# Shaping a minibinder against the strand edge of a methyltransferase

An exposed strand edge poses a mixed chemical problem. Its backbone needs hydrogen-bond partners, the nonpolar side chains beside it need cover, and the charges around it must keep their water or find a counter-charge. Such a site lies on this target, a SAM-dependent methyltransferase from Actinomycetes. All complexes here are computer models, and every binding outcome is predicted from them, not measured.

Target sequence: MVDEFDTVAWWTAAAVAELGDDHALPAACRGSGSPAALDWLARSMGLEPGVRLLDSGAGVGGPAEYAARNHEARPTLAEPMEGACRAARRLFGRPVAVADGLALPFPDEAFDAAWSLGVLCTIDDKRAYLEELRRAVVPGGAVGLLVYTRAVESLPDQPEGNSFPTRAELLDDLRATGLDVVEETLLADVPGTPDDWEQAATEVEDVVRRDHQDDERWQRAQSQQETIVGLIRDELVVGVLVSCRRGDSAATR

Starting minibinder, 94 residues: MTVEELIEKIMEAAAEIIEGTGVTVEDLEYTLESEEDEELGSTVYEIRLRDGRSVYVIHDRDDPDPSNNVFRAGPKNPYKLLLMNAHQAVVEAS

This is the structural model for those sequences.
Amino acid sequence: MVDEFDTVAWWTAAAVAELGDDHALPAACRGSGSPAALDWLARSMGLEPGVRLLDSGAGVGGPAEYAARNHEARPTLAEPMEGACRAARRLFGRPVAVADGLALPFPDEAFDAAWSLGVLCTIDDKRAYLEELRRAVVPGGAVGLLVYTRAVESLPDQPEGNSFPTRAELLDDLRATGLDVVEETLLADVPGTPDDWEQAATEVEDVVRRDHQDDERWQRAQSQQETIVGLIRDELVVGVLVSCRRGDSAATR
Amino acid sequence: MTVEELIEKIMEAAAEIIEGTGVTVEDLEYTLESEEDEELGSTVYEIRLRDGRSVYVIHDRDDPDPSNNVFRAGPKNPYKLLLMNAHQAVVEAS
Repeated sequence: MVDEFDTVAWWTAAAVAELGDDHALPAACRGSGSPAALDWLARSMGLEPGVRLLDSGAGVGGPAEYAARNHEARPTLAEPMEGACRAARRLFGRPVAVADGLALPFPDEAFDAAWSLGVLCTIDDKRAYLEELRRAVVPGGAVGLLVYTRAVESLPDQPEGNSFPTRAELLDDLRATGLDVVEETLLADVPGTPDDWEQAATEVEDVVRRDHQDDERWQRAQSQQETIVGLIRDELVVGVLVSCRRGDSAATR
Repeated sequence: MTVEELIEKIMEAAAEIIEGTGVTVEDLEYTLESEEDEELGSTVYEIRLRDGRSVYVIHDRDDPDPSNNVFRAGPKNPYKLLLMNAHQAVVEAS
């Protein structure tokens, strides 16, 4: 999915440029929860105006821009895919680093808060990833997550590049890395994406399909998306929203 | 404005916002080299700092707006966030 995601991100930015700015957030936030889910995290994390917010695995930057517009956050984006980073700059113009979330290019405690949305399920060494998020925020700082978890012991058709934890495994990893859970909820228990946002995102996807449907990269990305959507529809994969505080030491994990 | 000219402005702006970062103005002494990345269609500019660490600015050859350039650096780089903030300041002043 890596090469496909990077290329589709760039094509998405081009489609938004054709359709207009009111399509940017709906398209860029697709797959990262909903506006209500982002509001839930922002409230639970206690985000205040001016907060230095790290978005690790930021994609094209939709959720970070949402936090900037609706919660007056000051986001910095980290994303490993260069094309997605360029798309994020083109769409929203927020500071973005091409960076692996397992080895962030920032000093200790550079941020007041961090979030990572839909990324942990793509990471093999989840504890190392969580340790980097913890390191990057100040002591007592908030860390927010959207994590897709498996609800069964074994998935019938797991998309390549994913390693879905159970909820119990997620909570164990958070504890082990000194991230103290404050609040959690199921994504399904939070209002979904509004119809007008869904329509705008679909219009962007239609332009990308119009222009690129014969490209194998588009076809692979579409196939992967359909598989993930099916797992969620069948409740084999369940989205979980979690807010945490950085604890003082690993001994409290 | 060329990417080289933008980088000069970034380094000047970094010196202006350096307080509290743990970096000194002498640390910002740098050399600049570039290399083409044919796979990605980009030009990669290496800002090599006095202590031998680098920050890379990645420019898409098909994007004429240098404000869309992105940054790459190694883990725990002490300059990366400073230079990203300087870049944003230069872009916003333009």

In the starting model, F71 on the binder's fourth strand pairs its backbone with target V98. L81 and M84, on the binder's second helix, cover a patch formed by target P95, V96, A97, F106 and F111. To one side, binder D60 forms a salt bridge with R86 on a target helix. Each design is made from, and compared with, the best one so far, called the parent.

## The central strand and its flanks

The first design combines A73->Y and M84->Y, and is predicted to bind far more weakly. In the parent, loop residue A73 only grazes target P105, while M84 lies against target P95, V96 and A97. The variant cannot be placed on the target with confidence, so its contacts are unknown. A rigid tyrosine may not fit where flexible methionine does, but either substitution could be responsible, and neither is kept.

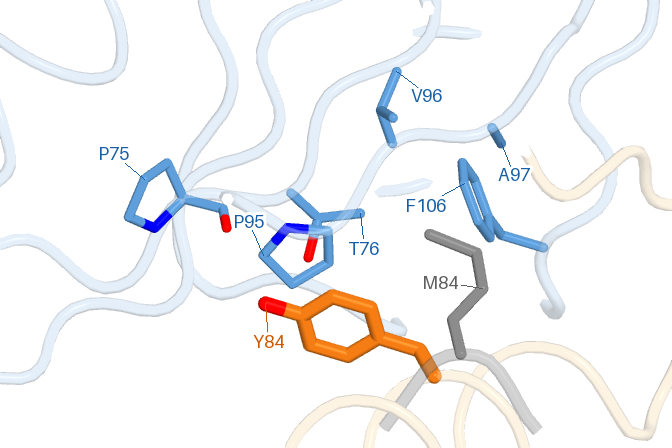
Binder M84->Y, laid onto the parent's pose near target P95, V96, A97 and F106, with the old side chain gray, the new one orange and target residues blue. In every panel, a dashed line is a polar contact in that particular model; a bond that most other predictions lack is treated as absent in the text.

With L40->F and R72->M, the design underperforms badly in silico. The parent's L40, in a loop, sits at the fringe of target E82 and R86, and its R72, on the fourth strand, rests on target V98. No reliable pose emerges for the variant, and the effect of added bulk cannot be separated from that of lost charge. The parent stands.

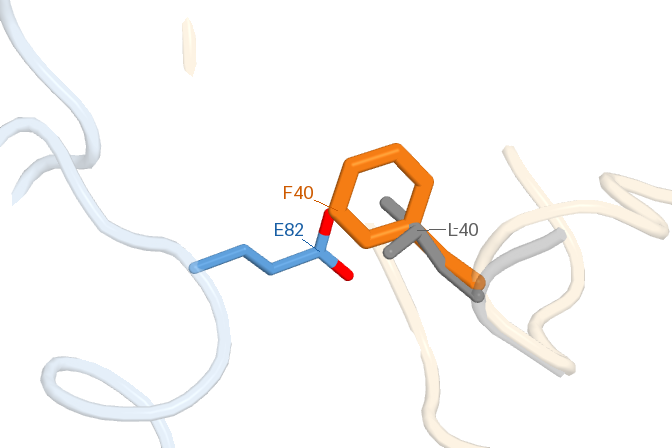
Binder L40->F, overlaid on the parent's pose beside target E82.

Pairing D60->E with F71->L is predicted to weaken binding greatly. D60, on the binder's third strand, both touches target R86 and pairs with its charge, while F71 bonds to target V98 through the backbone. Glutamate keeps the charge but reaches farther, which might spoil the salt bridge, and leucine might favor strand pairing less. Without a trustworthy model both ideas remain guesses, and the pair is dropped.

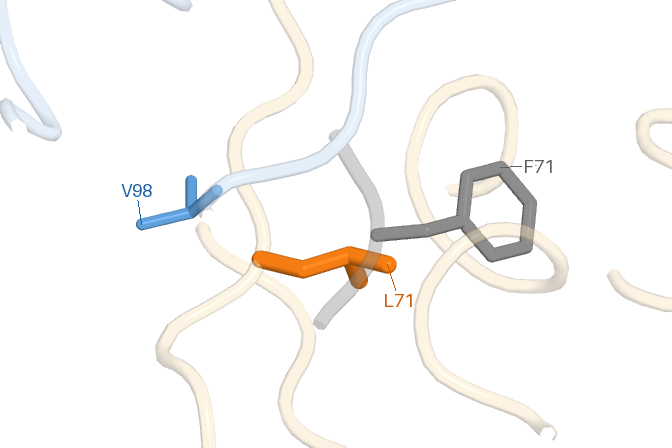
Binder F71->L next to target V98.

## The binder's loops and the target's charged helices

K76->R leaves predicted binding about the same. In this binder loop, lysine makes a backbone hydrogen bond with target L104 and leans on target R135 despite their like charges. Arginine preserves all of this and adds a salt bridge to target E132. Exposed ion pairs often barely repay the cost of shedding water, which may be why nothing is gained. The parent keeps its lysine.

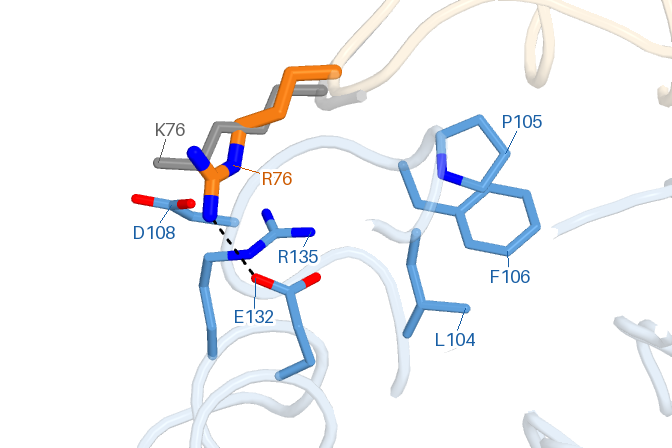
Binder K76->R among target L104, D108, E132 and R135.

Next comes S42->T, on the binder's second strand, and the modelled interface improves. Serine hardly reaches target E82, whereas threonine settles against target R86. Binder D60 and D62 also gain salt bridges to target R90. Side chains branched at the beta carbon suit strands, so threonine may steady this part of the sheet against the target's arginines. This design becomes the parent.

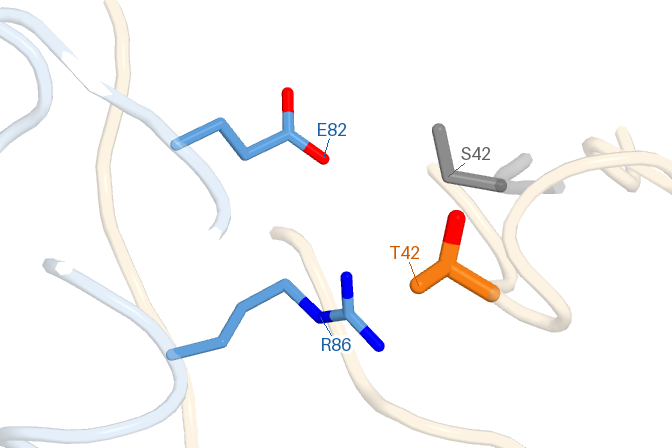
Binder S42->T beside target E82 and R86.

The design carrying S67->K and N77->V is far inferior by the score. Both are loop positions: S67 has a backbone hydrogen bond to target R89, and N77 just brushes target P105. Lysine could be repelled by the arginine-rich helix, but the variant has no dependable pose and valine may share the blame. Both are discarded.

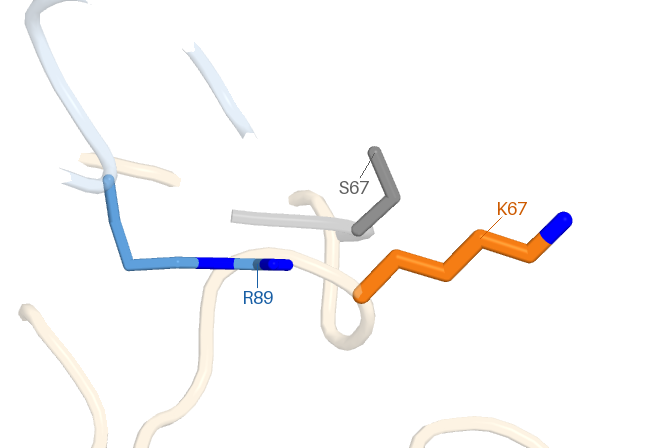
Binder S67->K near target R89.

Together, K76->R and N77->S are predicted to strengthen binding greatly. Binder R76 gives up the backbone bond to target L104, stays against R135, and now lies along P105 and F106 with salt bridges to D108 and E132. Binder S77 forms a backbone hydrogen bond with target P105, which asparagine scarcely touched.

The shift spreads. Binder F71 and A73 gain contact with target A97 and V98 respectively, while binder T42, R72 and K80 lose their packing on target R86, V98 and A97. Since K76->R alone was neutral in an earlier parent, the smaller serine may help the loop resettle, but this design does not isolate its effect. Both substitutions pass into the new parent.

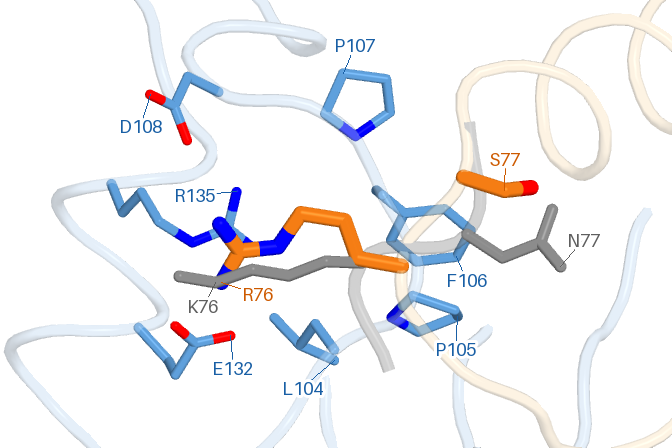
Binder K76->R and N77->S with target L104, P105, F106, D108, E132 and R135.

With N68->E, the modelled interface deteriorates sharply. In the parent, this loop asparagine makes only glancing contact with target R89 and R90. An acid might seem a natural partner for them, yet the variant finds no convincing placement and is set aside. The contacts do not explain this. Possibly asparagine supports a loop shape that glutamate cannot.

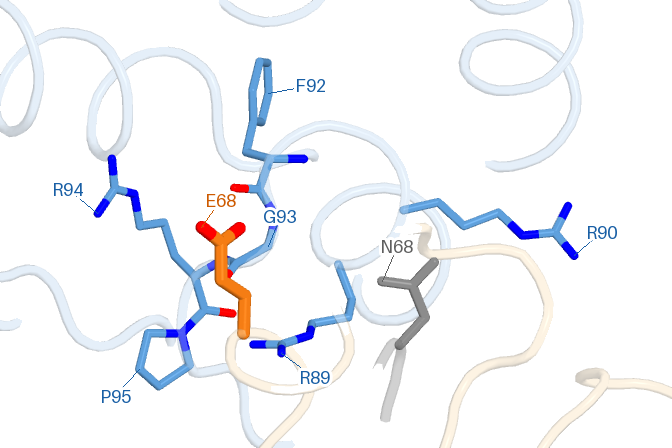
Binder N68->E, superimposed on the parent's pose near target R89, R90, G93 and R94.

K80->A, in the binder's second helix, outperforms the parent in silico. Lysine presses on target P105, and alanine barely reaches it. Elsewhere, binder T42 returns to target R86, binder P75 meets target A103, and binder R76 recovers its backbone bond to target L104. In exchange, binder D62, F71 and A73 lose their respective contacts with target R90, A97 and V98. Trimming a long, charged side chain may let the neighboring loop seat more comfortably. A80 is carried forward.

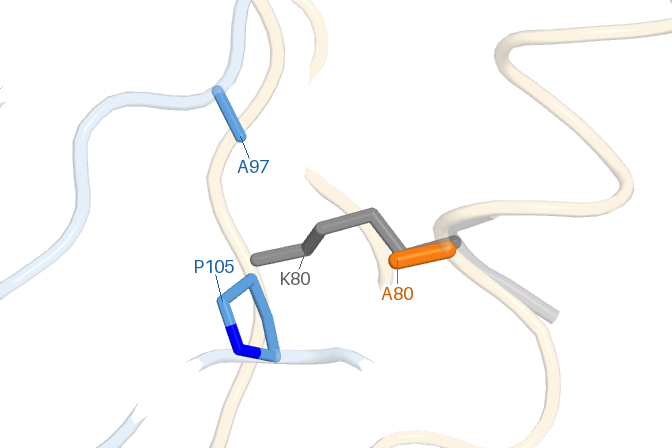
Binder K80->A beside target A97 and P105.

The reversal R76->K makes no appreciable difference to predicted binding. In this parent, arginine no longer shows its salt bridges, and both residues bond to the backbone of target L104 and lie against target R135. With equivalent contacts on offer, the parent retains R76.

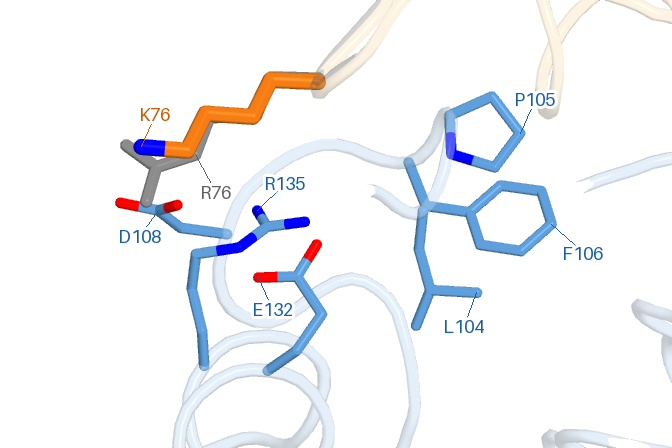
Binder R76->K with target L104, D108, E132 and R135.

A design with T42->I performs on a par with the parent in silico. Isoleucine rests on target R86 just as threonine does, suggesting that their shared branched shape matters more than the hydroxyl group. T42 stays.

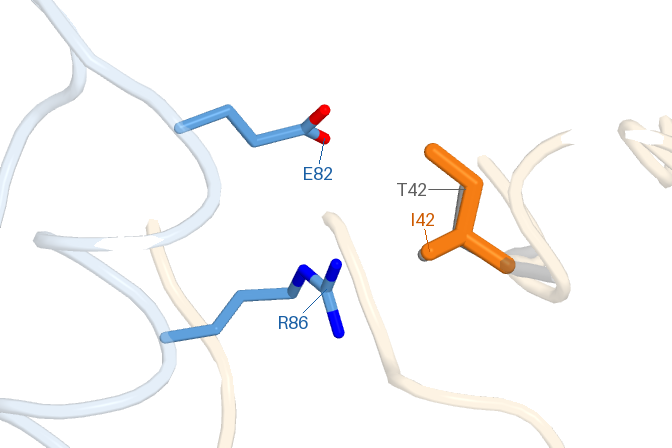
Binder T42->I near target E82 and R86.

The R76->I design is predicted to bind about as tightly as the parent. Isoleucine keeps the backbone bond to target L104 and the contact with target R135, without the like-charge pairing, and binder S77 now packs against target P105. Lysine, arginine and isoleucine all serve, so this position probably contributes through its backbone and aliphatic carbons more than its charge. The parent is unchanged.

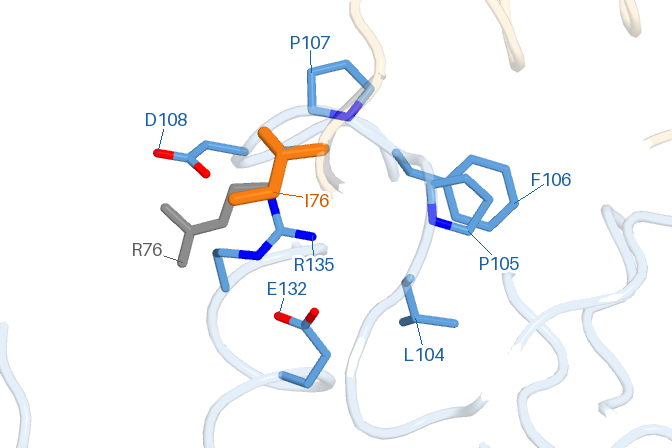
Binder R76->I amid target L104, P105, E132 and R135.

Restoring asparagine with S77->N is neutral by the score, and S77 remains. Either side chain only skims target P105, F106 and P107. Thus each half of the earlier paired substitution can be undone singly in this parent at no clear cost, and the large predicted gain cannot be assigned to either alone.

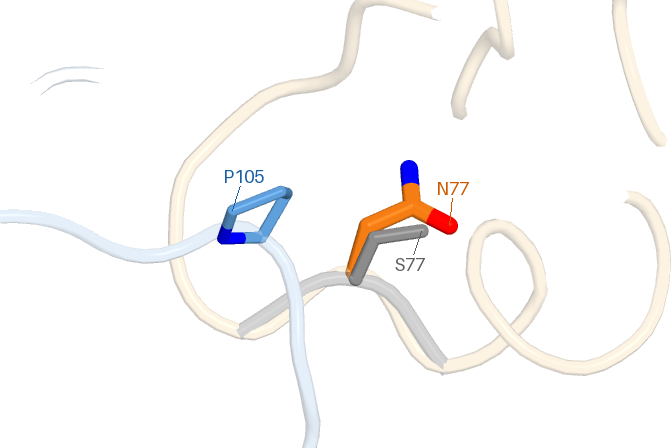
Binder S77->N next to target P105.

## The paired backbones

With F71->V, the modelled interface holds steady. Phenylalanine and valine both make backbone hydrogen bonds to target V96 and V98. Valine favors strands and presumably preserves that geometry, so the aromatic ring appears dispensable. The substitution offers no advantage and is not adopted.

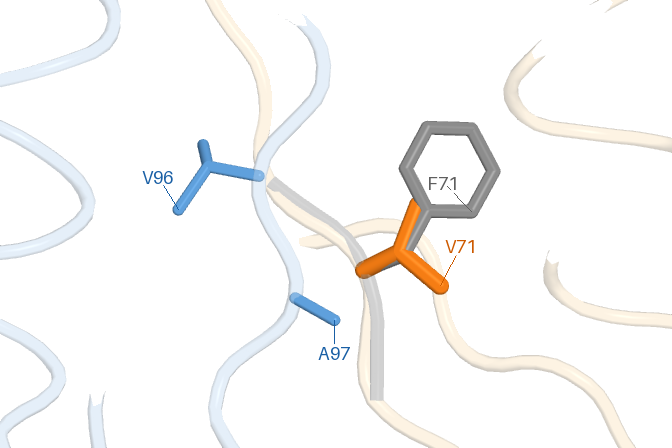
Binder F71->V alongside target V96 and A97.

## The whole interface

The best design carries S42->T, K76->R, N77->S and K80->A. It is predicted to bind far more tightly than the starting design, and its interface is modelled with confidence.

Final sequence: MTVEELIEKIMEAAAEIIEGTGVTVEDLEYTLESEEDEELGTTVYEIRLRDGRSVYVIHDRDDPDPSNNVFRAGPRSPYALLLMNAHQAVVEAS

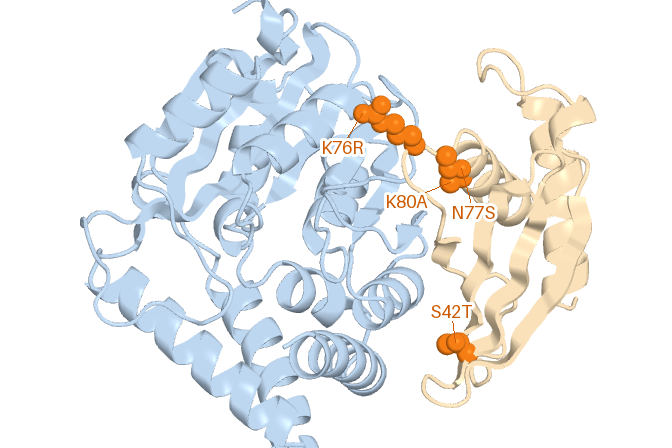
The final complex, with the target pale blue, the binder pale orange and the side chains that differ from the start as orange spheres.

The predictions favor a binder strand that pairs with target V96 and V98, with phenylalanine or valine at binder position 71. Nonpolar binder residues surround this pairing: V70 against target C85 and V96, L81 against F106 and F111, and M84 over P95 to A97. Toward the charged helix, binder D60 and D63 meet target R86 or R90, binder R72 pairs with target E82, and binder S67 and Q88 hydrogen-bond to target R89. Most of these roles are read from the model and have not been tested singly.

On the binder, the predictions also prefer a beta-branched residue at 42 and alanine over lysine at 80. Position 76 can be basic or aliphatic while bonding to target L104, and 77 accepts serine or asparagine. They disfavor glutamate at 68, however complementary its charge looks. They also argue against the paired changes tried at 73 and 84, 40 and 72, 60 and 71, and 67 and 77, each of which alters a residue with an established contact.